# Side-chain edits in a minibinder against a bacterial methionine sulfoxide reductase

## The starting design

The starting design was a helical minibinder of 90 residues, modelled against a bacterial peptide-methionine (R)-S-oxide reductase. All structures and effects described here came from comparing computer predictions, and none was measured.

Target sequence: MVFLLMILLSLSTAQQNQTERAFSGAYLYETSHGTYLCAQCKNELFLSEDKYDSGSGWPSFRKPINPKSVYYLEDNNLPFKRYEVLCRKCDSHLGHVFNDGPPPKGLRYSVHSITLLLQN

Starting binder sequence: PSEILKKYLELEKKINEMEELIKEGPEAISEEALISLVQDVREILKGQHDAANELYIFVKAYEKNPAAQADALFYLNVIKRAVRKRIAAQ

Folding the sequences together gives this model.
């Protein structure tokens, strides 16, 4: 009982914390025009015109399609401050926002391809 | 060499040193050295905050699980390639 529960908790924790590996995502080099939807609930999240090549290894956007399409939680799991980005409609983890982005806002929304669906 | 080139070269040196420490084992890696490297990457290499954070995560995981060595080296190599690209562009 306890051993099986510890295995289940370990697997669940690993799945919740699992990050899409750098340079592996289907949309990393995607340049087609369209709208990036939440793969889970189809909420509109990002426009292709806000996508850019950051060199980071993850899809990167300057801003969400609408400020209210996403929300943020402070991520205190590391000795380095970062903010998790979540879908406003279904709470799916999308990635993180960093302050190493281009002007004017200086923000980079680093988002996992597996959380997105490109609608042309 | 320019000031930014000097920063890139010093960062590359720290990356190479960390690579050897990771290969030696988790006991060879001080918390201070790891945090210092991650902070330098975040300051010097715009666009690499994620890779730097992943490096930290997998080095800490390596303390408990030898299988995490490969992932730690993978993200260190992501950072290494990024700094080498910046050096080559100078």
């Amino acid at each position: 009982m306890v051993f099986l529960l510890m295995i289940l908790l370990s697997l669940s924790t690993a799945q919740q914390n699992q990050t899409e590996r750098a340079f592996s995502g289907a949309y990393l080099y995607e340049t087609s025009h369209g709208t990036y939807l939440c793969a889970q609930c189809k909420n509109e999240l990002f426009l292709s015109e806000d996508k850019y090549d950051s060199g980071s290894g993850w899809p990167s956007f300057r801003k969400p399609i609408n400020p209210k399409s996403v929300y943020y939680l402070e991520d205190n799991n590391l000795p380095f401050k970062r903010y998790e980005v979540l879908c406003r409609k279904c709470d799916s983890h999308l990635g993180h926002v960093f302050n190493d982005g281009p002007p004017p806002k200086g923000l980079r929304y680093s988002v996992h391809s597996i959380t997105l669906l490109l609608q042309n | 060499p320019s000031e930014i080139l000097k920063k890139y070269l010093e960062l590359e040196k720290k990356i190479n040193e960390m690579e050897e420490l990771i290969k030696e084992g988790p006991e060879a890696i001080s918390e201070e050295a790891l945090i210092s490297l991650v902070q330098d990457v975040r300051e010097i290499l715009k666009g690499q905050h994620d890779a730097a954070n992943e490096l930290y995560i997998f080095v800490k995981a390596y303390e408990k699980n030898p299988a995490a060595q490969a992932d730690a080296l993978f993200y260190l190599n992501v950072i290494k390639r990024a700094v080498r690209k910046r050096i080559a562009a100078q």

Helix 3 of the binder ran through the middle of the interface. Its Asp50 lay against Trp58 and Phe98 of the target, forming a salt bridge with the target's Arg108 and a hydrogen bond with its Ser110. Further along the helix, Asn53, Tyr56 and Ile57 met the target loop containing Leu78, Pro79 and Phe80.

From helix 2, the binder's Ile35, Val38, Gln39 and Arg42 gathered around that same Phe80. The binder loop between these helices reached the target's Gly55 and Asp100, while helix 4 lay along target residues Arg21 to Phe23 and touched Trp58. Each variant was built from the best design available at the time, the current lead, and compared with it.

## Helix 3 and its surroundings

The first variant combined two binder edits, glutamate 54 to aspartate and phenylalanine 74 to valine. Glu54 had touched the target's Thr19 and Trp58, and Phe74 had rested against its Arg21. The modelled interaction became much weaker, and the binder could no longer be placed reliably. Both replacements are shorter and may have fallen short of their partners, but their effects could not be separated. The starting design remained the lead.

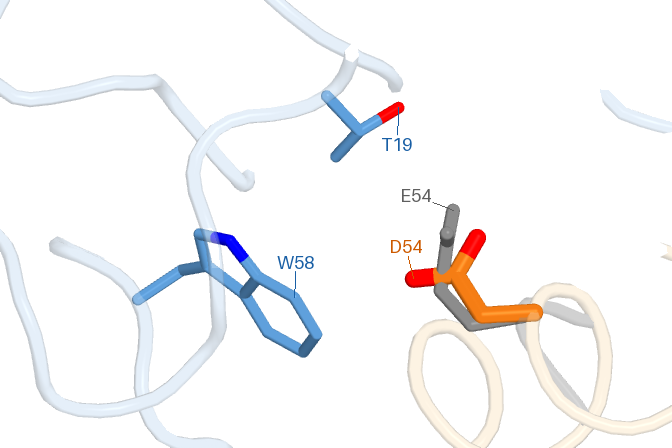
Glutamate 54 to aspartate near the target's Thr19 and Trp58, with the variant laid onto the earlier pose, the old side chain in gray, the new one in orange and target residues in blue. Here and below, any dashes link polar atoms that lie close in one sampled model; some don't hold up in repeat predictions, and the text doesn't count them.

Phenylalanine 58 to tyrosine added a hydroxyl group to a helix 3 residue that had no consistent contact with the target. The predicted interaction was essentially unchanged. Tyrosine found no steady partner either, which probably explained the indifference, and the edit was not kept.

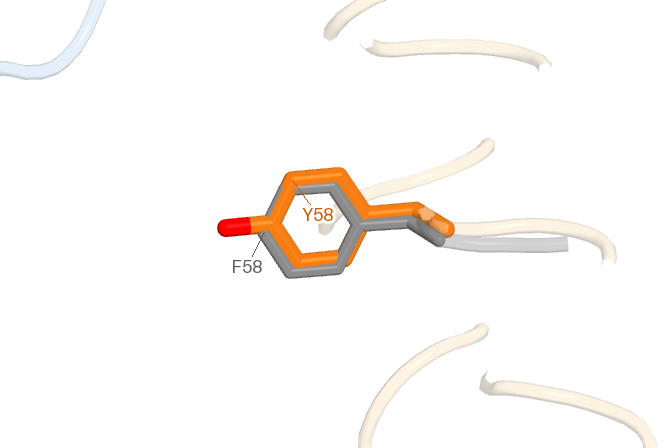
Phenylalanine 58 to tyrosine, with no target residue close enough to be drawn.

Asparagine 53 to leucine replaced an amide that had touched the target's Leu78 with a hydrophobic group of similar size. The modelled interaction held at about the same level. Leucine kept that contact and also reached the target's Phe80 and Arg82, so touching more of the target did not by itself bring a gain. Asn53 stayed in the lead.

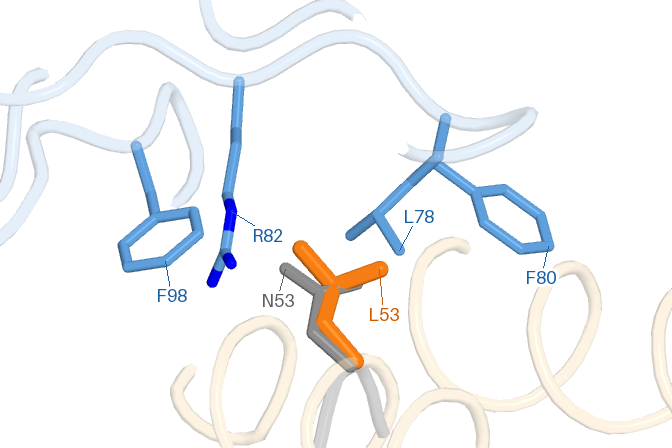
Asparagine 53 to leucine among the target's Leu78, Phe80, Arg82 and Phe98.

The next variant paired glutamine 48 to valine with tyrosine 56 to alanine. The binder's Gln48 had formed a hydrogen bond to the backbone of the target's Gly55, and its Tyr56 had spanned the target's Leu78, Pro79 and Phe80. Together the edits greatly weakened the modelled interaction and left no dependable pose. A valine side chain cannot form hydrogen bonds, and alanine offers little of tyrosine's surface, so either loss or both could have been responsible. Neither edit was retained.

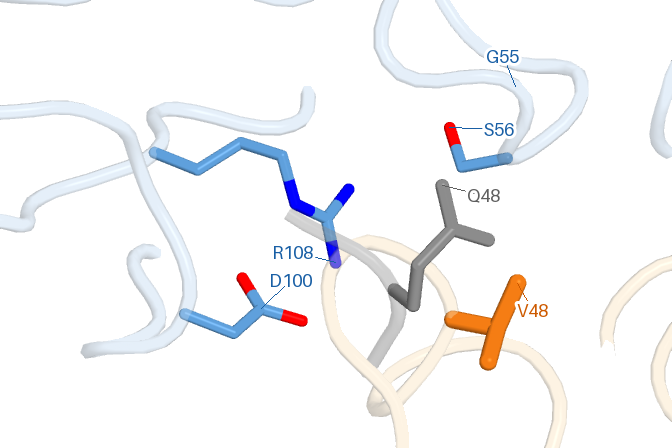
Glutamine 48 to valine, shown with the target's Gly55, Ser56, Asp100 and Arg108.

Asparagine 53 to arginine put a long, positively charged side chain at the binder position beside the target's Leu78. The predicted interaction was far weaker, the placement of the binder became uncertain, and the edit was dropped. Because neutral leucine had been tolerated here and had reached the target's Arg82, repulsion between the arginines was a plausible cause, as was crowding.

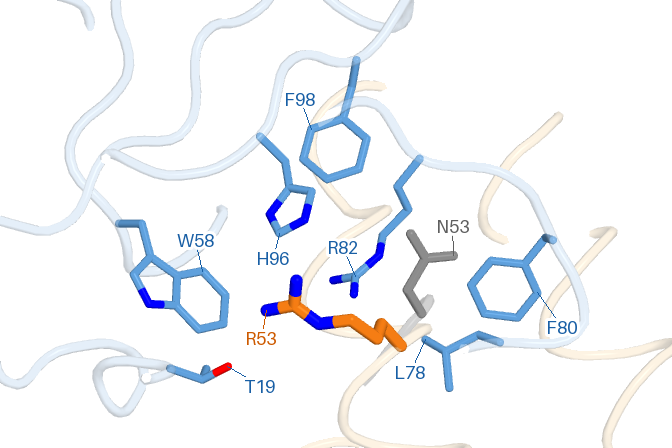
Asparagine 53 to arginine, with the target's Thr19, Trp58, Leu78, Phe80, Arg82, His96 and Phe98.

Histidine 49 to serine was then tested together with asparagine 53 to threonine. The binder's His49 had touched the target's Phe98 and Asp100, and Asn53 had touched its Leu78. The modelled interaction grew stronger, and this variant became the current lead.

Ser49 touched only Phe98, while Thr53 met Phe80 and Arg82 in place of Leu78. Elsewhere, the binder's Arg42 gained a hydrogen bond to the backbone of the target's Lys81. The binder's Ile35 and Gln39 lost contact with Phe80, and its Glu54 with the target's Trp58. Compact, uncharged side chains may have let helix 3 settle more favorably, although neither edit could be credited alone.

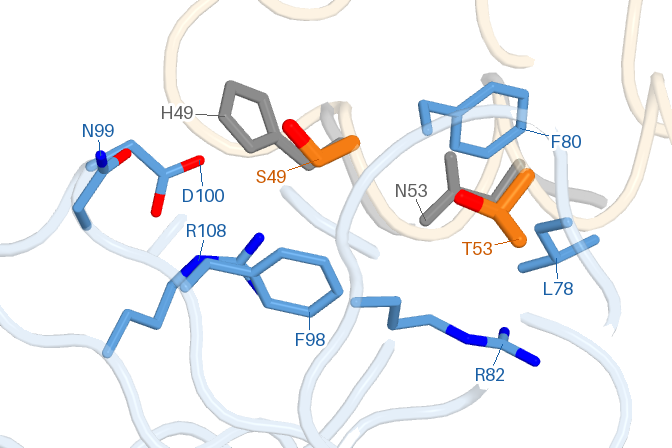
Histidine 49 to serine and asparagine 53 to threonine, with the target's Leu78, Phe80, Arg82, Phe98, Asn99, Asp100 and Arg108.

Phenylalanine 58 to tyrosine was tried again in the new lead, where Phe58 still had no stable target partner. It made no appreciable difference to the predicted interaction. Tyr58 likewise formed no lasting contact, as expected for a position outside the interface, and was not adopted.

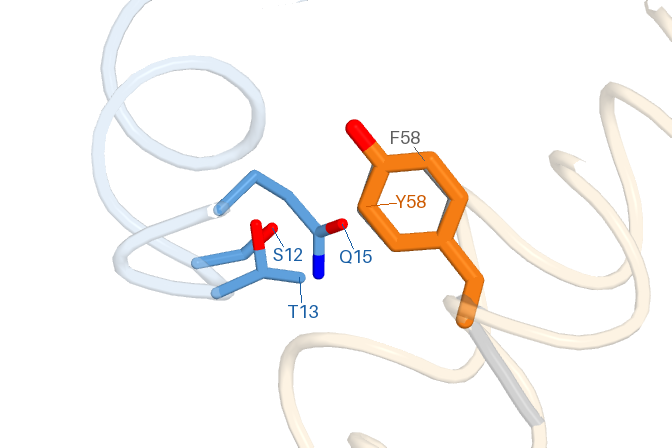
Phenylalanine 58 to tyrosine, with the earlier binder laid onto the new pose and the target's Ser12, Thr13 and Gln15 drawn.

Alanine 51 to glycine removed a helix 3 methyl group that had only grazed the target's Trp58. The modelled interaction weakened, so alanine was retained. Gly51 still brushed Trp58, the binder's Glu54 regained contact with that ring, and the backbone of its Gly47 gained a hydrogen bond to the target's Arg108. These contacts did not explain the decline. Glycine favors helices much less than alanine does and may have loosened the segment carrying Asp50.

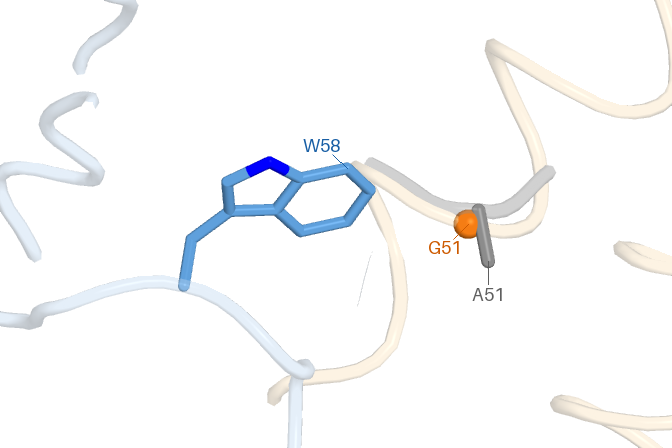
Alanine 51 to glycine beside the target's Trp58.

## The flanking helices

In helix 4, phenylalanine 74 to tryptophan enlarged the ring that lay against the target's Arg21. The modelled interaction was much weaker as a result, and the lead was unchanged. Trp74 still touched Arg21, so no lost contact accounted for the drop. Aromatic rings generally pair well with arginine, but the bulkier indole may have fitted this spot poorly.

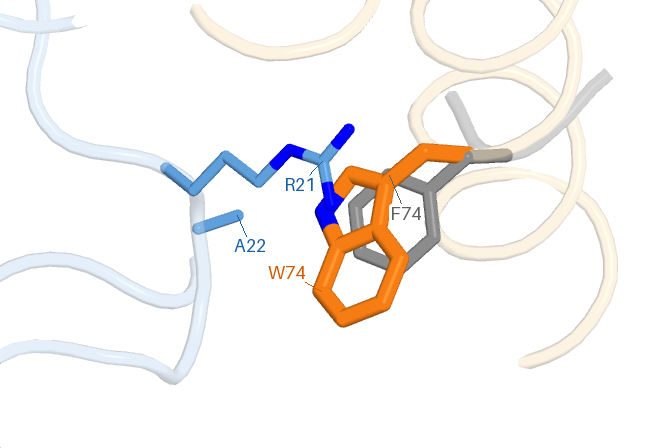
Phenylalanine 74 to tryptophan next to the target's Arg21 and Ala22.

In helix 2, arginine 42 to methionine exchanged a charged side chain for a flexible, nonpolar one. Arg42 had leaned on the target's Phe80 and formed a hydrogen bond to the backbone of its Lys81. The edit strengthened the modelled interaction and was carried forward as the current lead.

Met42 kept the Phe80 contact without the hydrogen bond, and the binder's Ile35 and Gln39 returned to that ring. The binder's Thr53 left Phe80 and formed a hydrogen bond with the target's Arg82. Methionine probably gave the aromatic ring a better nonpolar partner. Removing a positive charge near the target's Lys81 and Arg82 may also have helped.

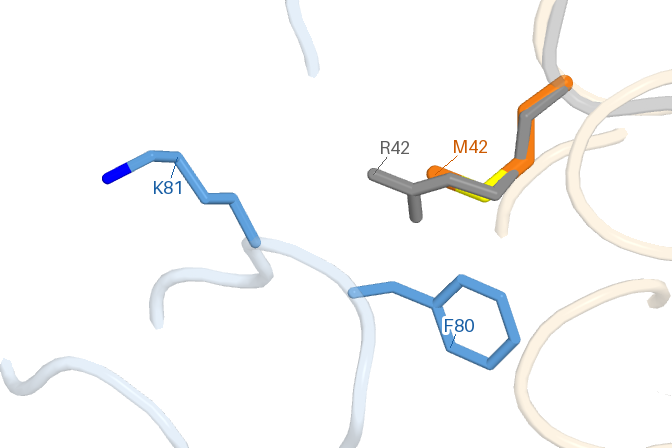
Arginine 42 to methionine beside the target's Phe80 and Lys81.

Isoleucine 35 to threonine was combined with isoleucine 57 to methionine. In the lead, Ile35 had covered the target's Pro79 and Phe80, and Ile57 had touched its Leu78. This pair gave a weaker predicted interaction and was discarded. Thr35 reached only Phe80, whereas Met57 stayed on Leu78. A smaller, more polar residue at position 35 may have covered the hydrophobic loop less well, but the methionine could also have contributed.

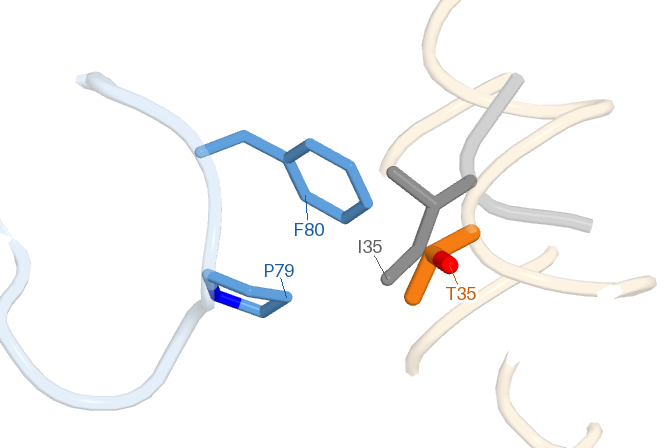
Isoleucine 35 to threonine, with the target's Pro79 and Phe80.

## From the end of helix 3 into helix 4

Another variant joined phenylalanine 58 to tyrosine with asparagine 65 to aspartate, the latter in the binder loop after helix 3. Neither original residue had engaged the target consistently. The modelled interaction neither rose nor fell noticeably. Both replacements also lacked steady contacts, suggesting that the added hydroxyl and negative charge had little to act on. The lead stayed as it was.

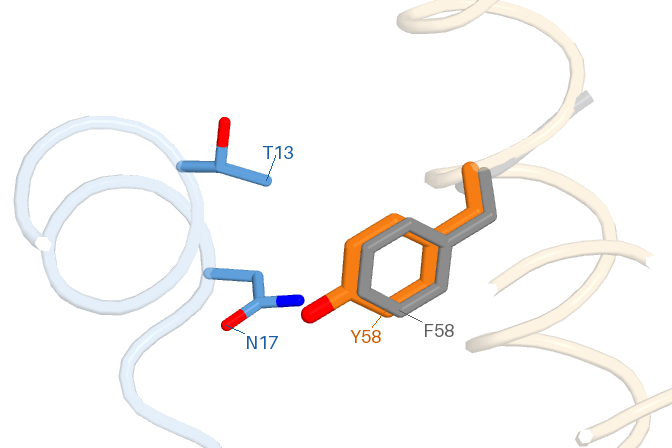
Phenylalanine 58 to tyrosine, shown with the target's Thr13 and Asn17.

Isoleucine 57 to aspartate placed a negative charge where the binder had made a hydrophobic contact with the target's Leu78. The modelled interaction became weaker, and Ile57 was kept.

Asp57 gave up Leu78 and formed a salt bridge with the target's Arg82, while the binder's Glu54 lost its own bridge to that arginine. The binder's Ile35 and Gln39 also came away from Phe80, although its Thr53 gained contact with Phe80 and its Glu54 with the target's Trp58. The new ion pair thus appeared merely to replace an existing one, at the cost of nonpolar contact.

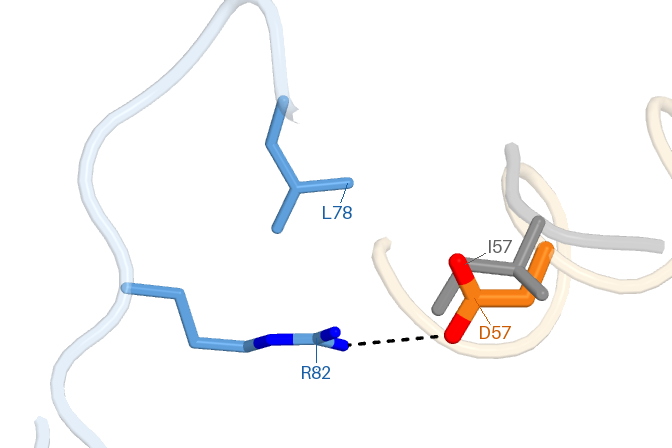
Isoleucine 57 to aspartate, with the target's Leu78 and Arg82.

Aspartate 71 to phenylalanine altered a helix 4 residue that had formed a salt bridge with the target's Arg21. A weaker modelled interaction followed, and the edit was set aside. Phe71 made no consistent target contact, so the charge pairing was probably lost with nothing to compensate.

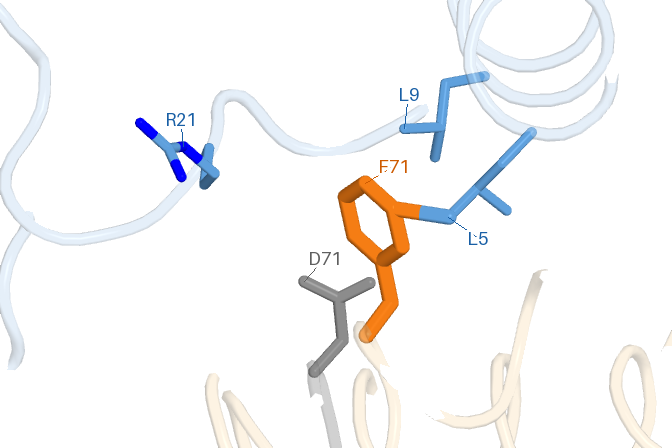
Aspartate 71 to phenylalanine, with the target's Leu5, Leu9 and Arg21.

## Contacts around target residues Arg108 and Arg21

Aspartate 50 to asparagine removed a charge from the binder while nearly preserving side-chain shape. Asp50 had sat against the target's Trp58 and Phe98, with a salt bridge to its Arg108 and a hydrogen bond to its Ser110. The predicted interaction weakened, and the lead kept aspartate. Asn50 retained the same partners but met Arg108 through a hydrogen bond alone. This close comparison suggested that the negative charge itself mattered.

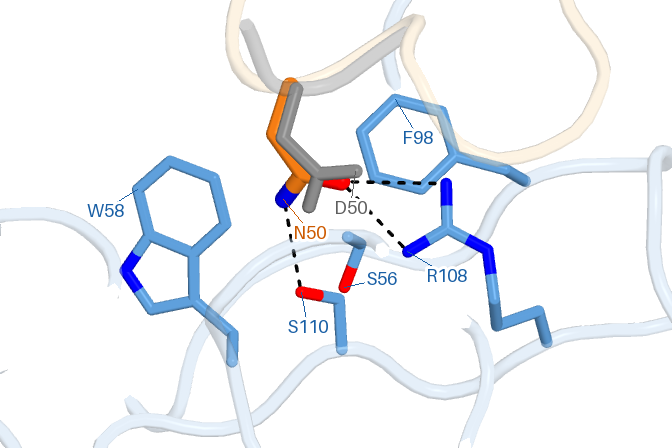
Aspartate 50 to asparagine among the target's Ser56, Trp58, Phe98, Arg108 and Ser110.

Phenylalanine 74 to tryptophan was revisited in the Met42 lead, where Phe74 touched both Arg21 and Ala22 of the target. The modelled interaction was weaker, though by less than before, and the edit was not taken up. Trp74 touched only Arg21, while the binder's Val78 picked up Ala22. Both tryptophan variants were consistent with the smaller ring fitting this loop better.

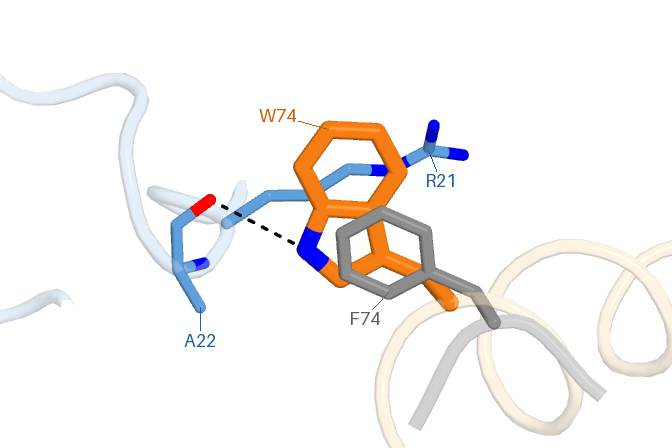
Phenylalanine 74 to tryptophan in the Met42 design, beside the target's Arg21 and Ala22.

Serine 49 to aspartate was combined with alanine 51 to glycine. The binder's Ser49 had touched the target's Phe98, and its Ala51 had made only glancing contact with the target's Trp58. The modelled interaction weakened sharply, and neither edit was kept.

Asp49 retained Phe98 and also met the target's Asp100, gaining a backbone hydrogen bond but bringing like charges close together. Gly51 still skimmed Trp58, and the binder's Tyr75 gained contact with the target's Ala22. Glycine alone had been unfavorable in an earlier lead, so charge repulsion may have compounded a less stable helix.

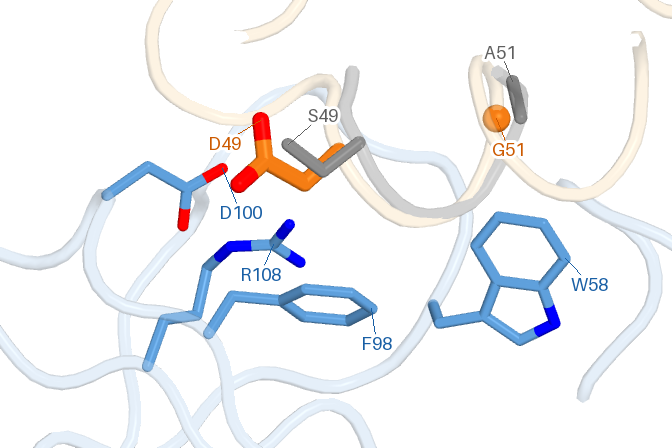
Serine 49 to aspartate and alanine 51 to glycine, with the target's Trp58, Phe98, Asp100 and Arg108.

## The resulting design

The best design carried three edits: histidine 49 to serine, asparagine 53 to threonine and arginine 42 to methionine. Its modelled interaction was much stronger than that of the starting design, and its interface was predicted with confidence.

Final binder sequence: PSEILKKYLELEKKINEMEELIKEGPEAISEEALISLVQDVMEILKGQSDAATELYIFVKAYEKNPAAQADALFYLNVIKRAVRKRIAAQ

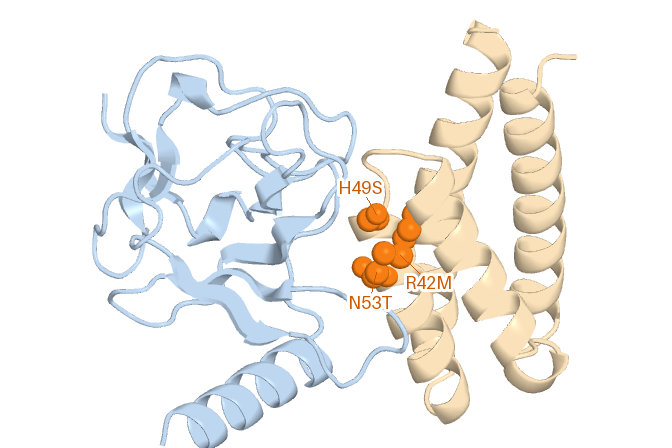
The whole final complex, with the target in pale blue, the binder in pale orange and the side chains that differ from the start as orange spheres.

## What the target wants from a binder

The predictions favored nonpolar coverage of the target's Leu78, Pro79 and Phe80. The binder's Ile35, Val38, Met42, Tyr56 and Ile57 supplied it, with Gln39 alongside. The clearest evidence was that methionine outperformed arginine at position 42, despite losing a hydrogen bond, and isoleucine outperformed aspartate at 57. Support for Ile35 and Tyr56, as for the backbone-contacting Gln48, came only from paired edits.

Acidic binder residues were favored at particular sites facing target arginines: Asp50 at Arg108 and Asp71 at Arg21. The binder's Glu54 paired with the target's Arg82, and a further acid at position 57 competed with it. At binder positions 49 and 53, the preferred combination was small and uncharged, serine with threonine. Alanine suited position 51, and phenylalanine suited position 74 against the target's Arg21 and Ala22.

The predictions argued against arginine at binder position 53, glycine at 51, tryptophan at 74 and, less directly, an acid at 49 beside the target's Asp100. The conservative edits tried at binder positions 58 and 65, away from the interface, offered no predicted gain.